# Substitutions in a nanobody against a DUF2922 protein

The target is a DUF2922 domain-containing protein from Lachnospiraceae.

Target sequence: MEITKRSLVLVFGTPAGKEETITISNPGESLEGTQIKAVMDTVLATGAVGEKSAVDSIVGAKYVIQQVDEVNLEQA

Starting nanobody, numbered sequentially along the chain: QVQLQESGGGLVQSGGSLRLSCAASRNIDEFIKMGWYRQAPGNQRELVASIWSNGRTYYVDSVKGRFTISRDIAENTVYLQMNSLNPEDTAVYYCKGSGIEHGGVVDYWGKGTQVTVSS

All structures and binding changes described here are computed predictions, not experimental observations.

## I28L + D29Y

Both substitutions lie in the binder's CDR1. I28 has no lasting contact with the target, while D29 rests against target S25 and forms a backbone-to-backbone hydrogen bond with it.

The predicted hold on the target is neither tighter nor looser, so the starting design remains the parent. L28 also stays off the interface, and Y29 keeps the hydrogen bond but loses the packing. A bond between backbones needs no particular side chain, which may explain the tolerance.

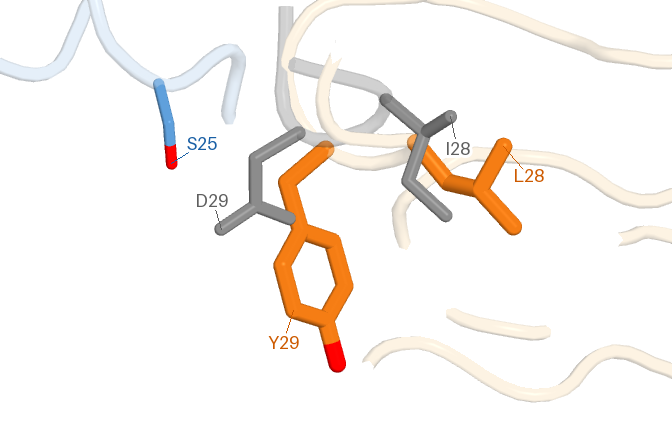
I28L + D29Y near target S25, with old side chains in gray, new ones in orange and target residues in blue. These views use one predicted model apiece and draw its polar contacts as dashes; the text goes by what most predictions agree on, which may be fewer bonds.

## G103N + G104A

In CDR3, G103 brushes target L31, Q35, A38 and V39, and G104 brushes target V39.

The pair seems to hurt predicted binding and is dropped. The mutant cannot be placed reliably on the target, so there are no new contacts to interpret. Glycine allows tight turns and close approaches, and either added side chain could interfere with those.

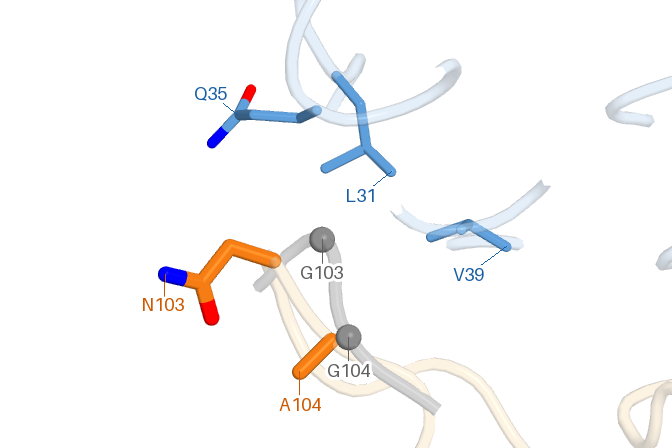
G103N + G104A with target L31, Q35 and V39.

## S53D

S53, in CDR2, hydrogen-bonds to the backbone of T23 in a target strand.

The prediction is that aspartate greatly reduces binding, and the parent stays. No dependable bound arrangement emerges. Serine can donate a hydrogen bond whereas charged aspartate cannot, and a charge pressed against the strand may be costly.

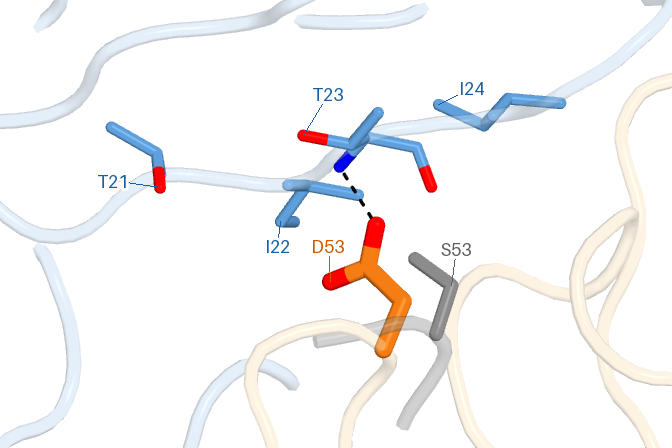
S53D beside target T21, I22, T23 and I24.

## V105W

V105, in CDR3, lies against V39 and T42 on a target helix.

Tryptophan is expected to strengthen the complex, and this mutant becomes the parent. W105 meets the same residues, probably covering more of their nonpolar surface with its broad ring. Elsewhere, binder E30 gains a hydrogen bond to target N26, binder K64 a salt bridge to target E51, and binder I100 a contact with target I24.

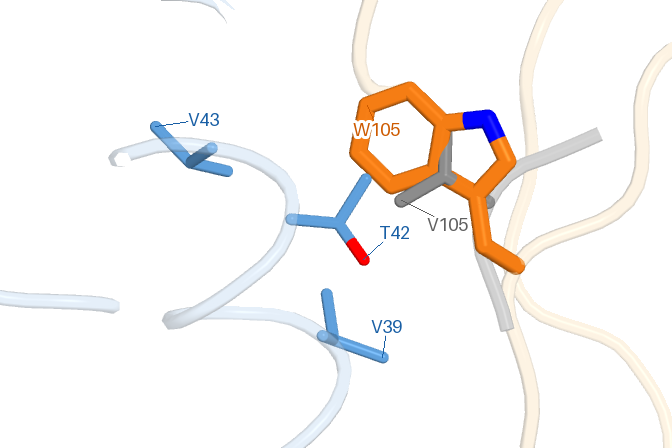
V105W with target V39, T42 and V43.

## I100G + H102F

In CDR3, I100 nestles among target I24, L31 and V39, while H102 only grazes target Q35.

Compared with the parent, this mutant is predicted to bind far more weakly, and it is discarded. Its position on the target is uncertain. Stripping isoleucine from a hydrophobic cluster is a plausible cause, though the effect of H102F cannot be separated out.

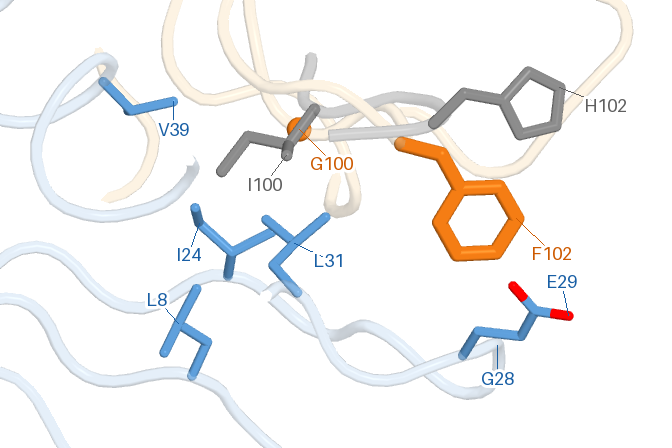
I100G + H102F with target L8, I24, G28, E29, L31 and V39.

## I28L + G103N

Two earlier substitutions return in a new pairing. Binder I28 still makes no consistent target contact, and G103 lightly touches target Q35.

The modelled grip tightens, and both are carried forward. Their own contacts are unchanged and do not explain the gain. Binder D29 and E30 now lean on target S25, E30 gives up its bond to target N26, and binder W52 shifts from target A48 to T46. Since N103 is acceptable here, the earlier setback may have come from G104A, or from replacing both glycines together.

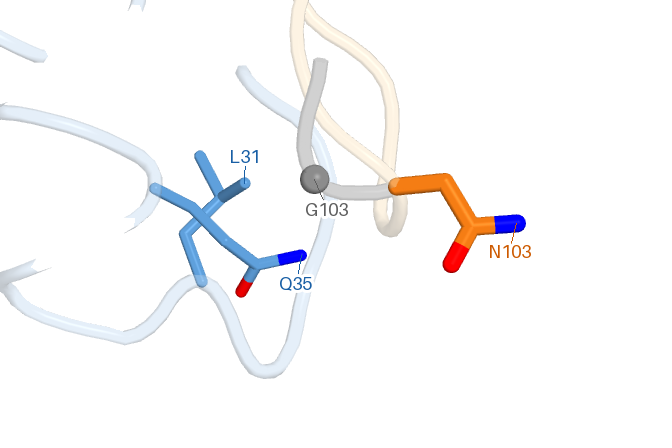
G103N near target L31 and Q35.

## W105V

This substitution restores the original valine where binder W105 covers target V39 and T42.

The reversal appears to harm predicted binding, so tryptophan stays. V105 reaches the same residues, but binder I100 loses a backbone hydrogen bond to target G28, and CDR2 rearranges its contacts along the target loop from T46 to G50. Tryptophan is now favored over valine in two backgrounds, which suggests that the helix rewards a larger nonpolar surface.

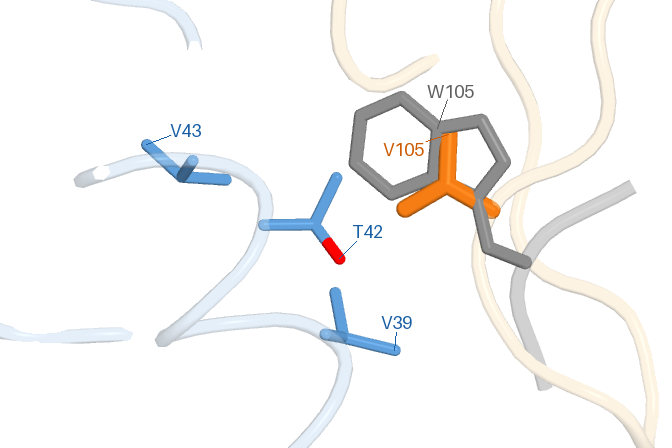
W105V with target V39, T42 and V43.

## D29G + N54T

Binder D29 sits against target S25, hydrogen-bonding through both backbone and side chain. N54, in CDR2, bonds to the backbone of target T21.

The model calls for a large drop in binding, and the parent is kept. G29 retains only the backbone bond. T54 bonds to the backbone of target V49 instead of T21, and neighboring binder S53 loses its bond to target T23. CDR2 thus seems to slip off the strand, although a more flexible CDR1 could also contribute.

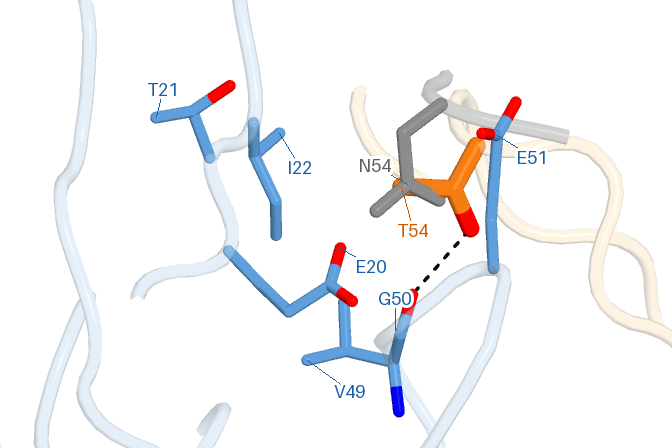
N54T with target E20, T21, I22, V49, G50 and E51.

## G104L + W105S

Binder G104 skims target L31 and Q35, next to where W105 meets target V39 and T42.

These substitutions are expected to weaken the complex greatly, and neither is kept. The model finds no trustworthy placement for the mutant. Serine offers little to cover the helix, and leucine may crowd a tight turn, so either could be responsible.

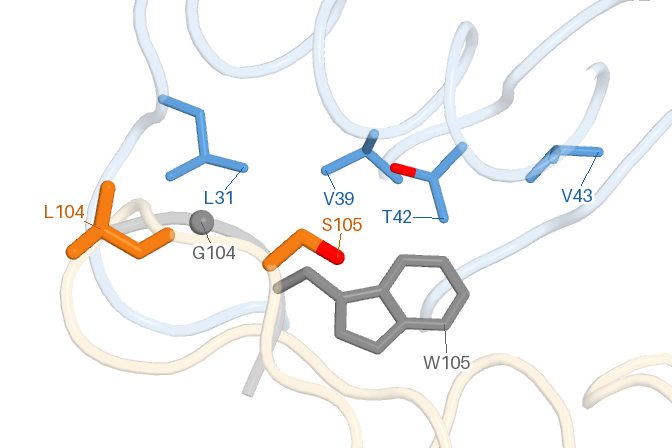
G104L + W105S with target L31, V39, T42 and V43.

## K33G

K33, in CDR1, has only a glancing contact with target T46.

Set against the parent, the mutant is predicted to bind far more tightly and takes its place. G33 itself just brushes target A48 and V49, but its surroundings change. Binder I32 now meets target A48, and the framework joins in: Y37 hydrogen-bonds to the backbone of target V49, and L47 lies against target E51. Some contacts go, including binder W52 with target T46 and Y58 with target G50.

The long, charged lysine was probably keeping this target loop from settling against the nanobody. A side chain that contributes little contact can still be in the way.

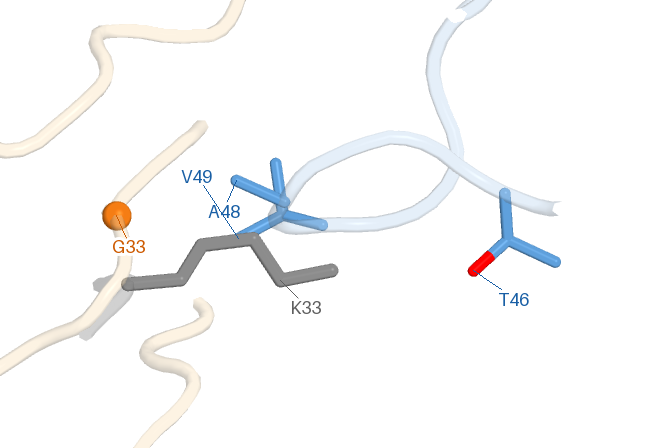
K33G near target T46, A48 and V49.

## D29Y + S53N

Binder D29 still touches and hydrogen-bonds to target S25. In this parent, S53 only grazes target I22 and T23.

The computed hold is tighter, and the mutant becomes the parent. N53 rests on target I22 and restores the hydrogen bond to the T23 backbone. Y29 keeps only its backbone bond, and binder I32 loses contact with target I24. Asparagine is neutral, can donate hydrogen bonds and reaches farther than serine, making it the likelier contributor, but the pairing leaves that unproven.

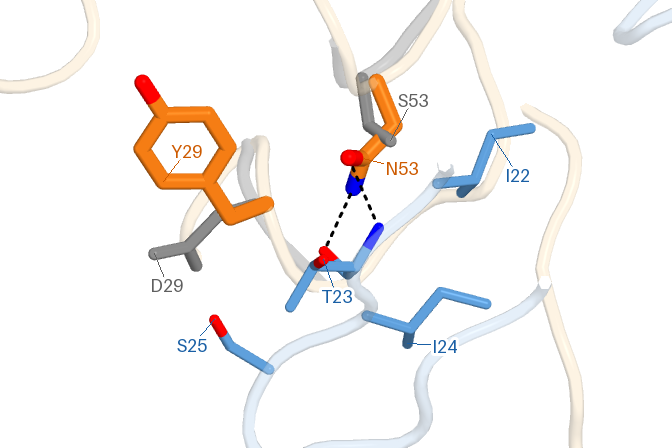
D29Y + S53N with target I22, T23, I24 and S25.

## W52Y

W52, in CDR2, is surrounded by target I22, V43, G47, A48, E51, A54 and V55, and it hydrogen-bonds to E51.

Tyrosine looks very damaging to predicted binding and is rejected. Y52 retains packing only with target I22 and bonds to T46 instead of E51. Binder L47 also loses target E51, and binder K96 loses its bond to the backbone of target V49. The smaller ring apparently cannot fill the pocket between the target's strand, helix and loop.

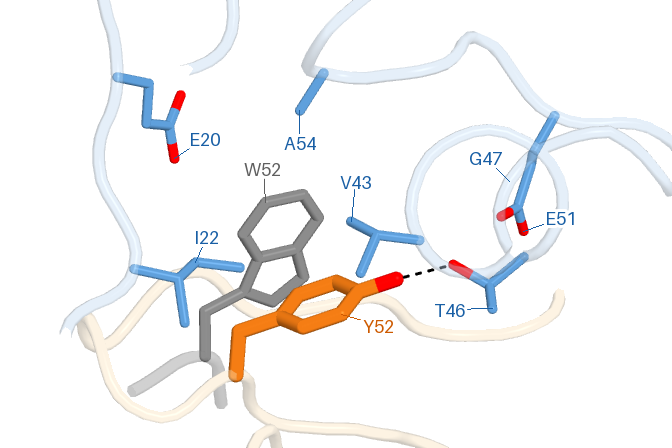
W52Y with target E20, I22, V43, T46, G47, E51 and A54.

## N53V + I100V

Binder N53 touches target I22 and bonds to the T23 backbone, while I100 contacts target I24, L31 and V39.

The forecast is a steep loss of binding, so the parent stands. V53 still meets I22, but its side chain cannot hydrogen-bond. V100, one carbon shorter than isoleucine, no longer reaches L31. Each gives up an interaction, and their shares of the loss are unknown.

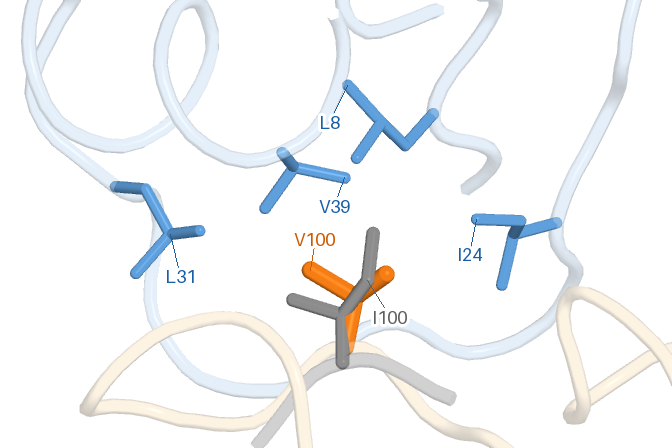
I100V with target L8, I24, L31 and V39.

## F31R + I100V

F31, in CDR1, makes slight contact with target I24, which is also part of the cluster around binder I100.

The complex is expected to be much weaker, and the pair is set aside. R31 finds no stable partner on the target, and V100 again misses target L31. Binder Y29 loses its backbone bond to target S25, and E30 and N53 lose contact with target N26 and I22, respectively. Arginine may disturb the shape of CDR1, while the repeated loss with I100V casts suspicion on valine without isolating it.

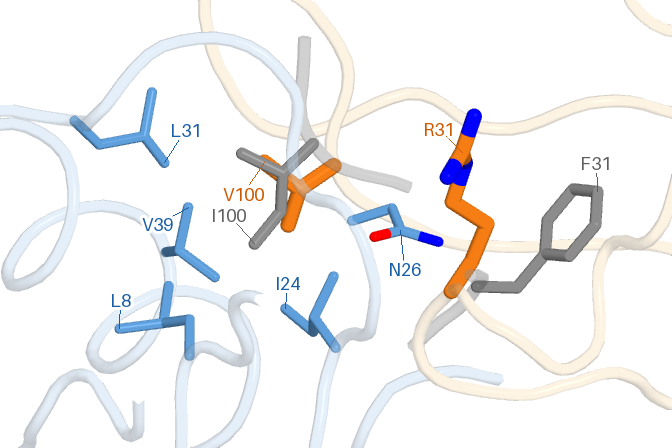
F31R + I100V with target L8, I24, N26, L31 and V39.

## F31Y

This substitution adds a hydroxyl to binder F31, whose ring only skims target I24.

Mutant and parent are predicted to bind about equally, and the parent is retained. Y31 makes the same faint contact. The ring is preserved, and the hydroxyl appears to find neither a partner nor an obstacle.

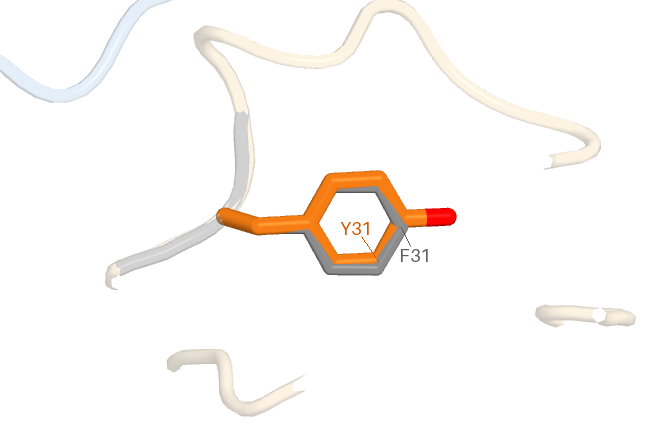
F31Y, with no target residue close enough to be drawn.

## S98V

S98, in CDR3, hydrogen-bonds to the backbone of target A48.

The predicted hold is essentially unchanged, so serine stays. V98 loses the bond and lightly touches target A48 and V49, while binder S50 gains contact with target V49 and binder H102 with target E29. These may offset the loss, or the bond may have been worth little.

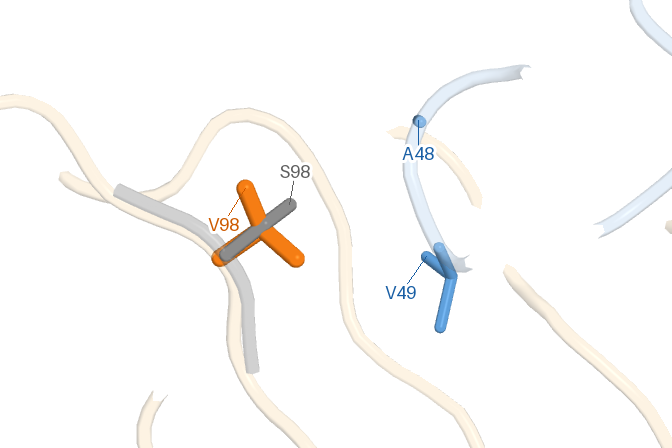
S98V near target A48 and V49.

## N53L

Here the only substitution is at binder N53, which lies against target I22 and bonds to the T23 backbone.

Leucine seems to hurt predicted binding badly and is not kept. L53 contacts both I22 and I24 of the target but forms no hydrogen bond. Because leucine and asparagine are similar in size, the result suggests that added hydrophobic contact cannot replace a polar partner for the strand's backbone.

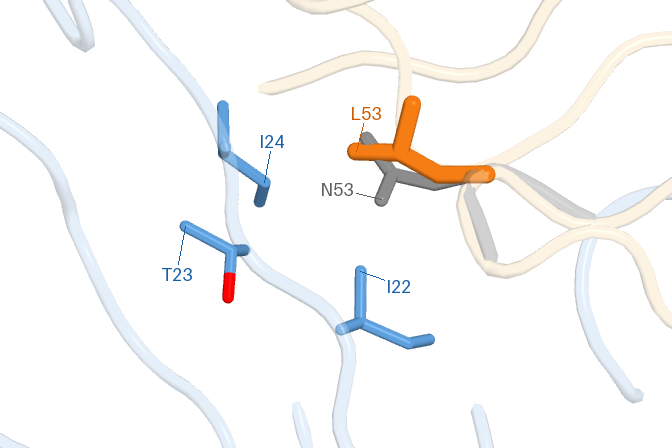
N53L with target I22, T23 and I24.

## The final design

The best design carries I28L + D29Y + K33G + S53N + G103N + V105W. Its interface is modelled with confidence, and it is predicted to bind far better than the starting nanobody.

Final sequence: QVQLQESGGGLVQSGGSLRLSCAASRNLYEFIGMGWYRQAPGNQRELVASIWNNGRTYYVDSVKGRFTISRDIAENTVYLQMNSLNPEDTAVYYCKGSGIEHNGWVDYWGKGTQVTVSS

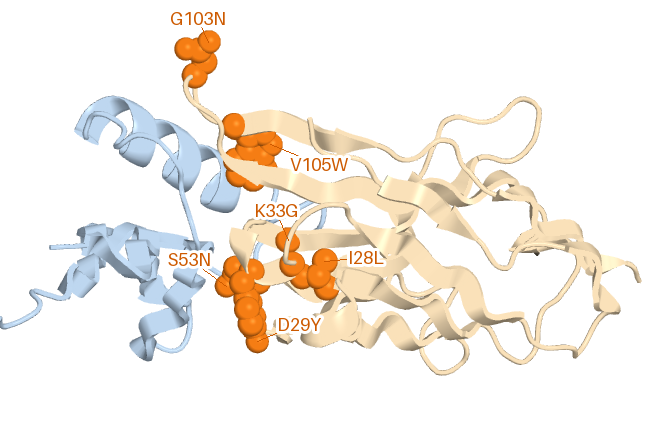
The final complex, with the target in pale blue, the binder in pale orange and side chains that differ from the start as orange spheres.

## What this target wants from a binder

The predictions favor large hydrophobic side chains at the core of the interface. Binder W52 fills the pocket between target I22, V43 and the loop from G47 to V55, where even tyrosine falls well short. W105 covers the target helix at V39, T42 and V43 and is preferred to valine. I100 bridges target I24, L31 and V39 and is best preserved, although its smaller replacements were only tested in pairs.

The target loop around A48 and V49 appears to need room. Glycine at binder position 33, in place of lysine, gives the largest predicted gain and lets framework Y37 and L47 take part.

Along the target strand, the predictions favor neutral hydrogen-bonding side chains: binder N53 for the T23 backbone and N54 for T21 and E20, with R56 forming a salt bridge to target E20. Aspartate and leucine should be avoided at position 53, and valine there is suspect.

Binder position 29 bonds to target S25 through its backbone and accepts aspartate or tyrosine. Position 31 tolerates phenylalanine or tyrosine, and position 98 serine or valine. Glycine remains the cautious choice at 104, since both mutants replacing it, each with a second substitution, are predicted to bind less well.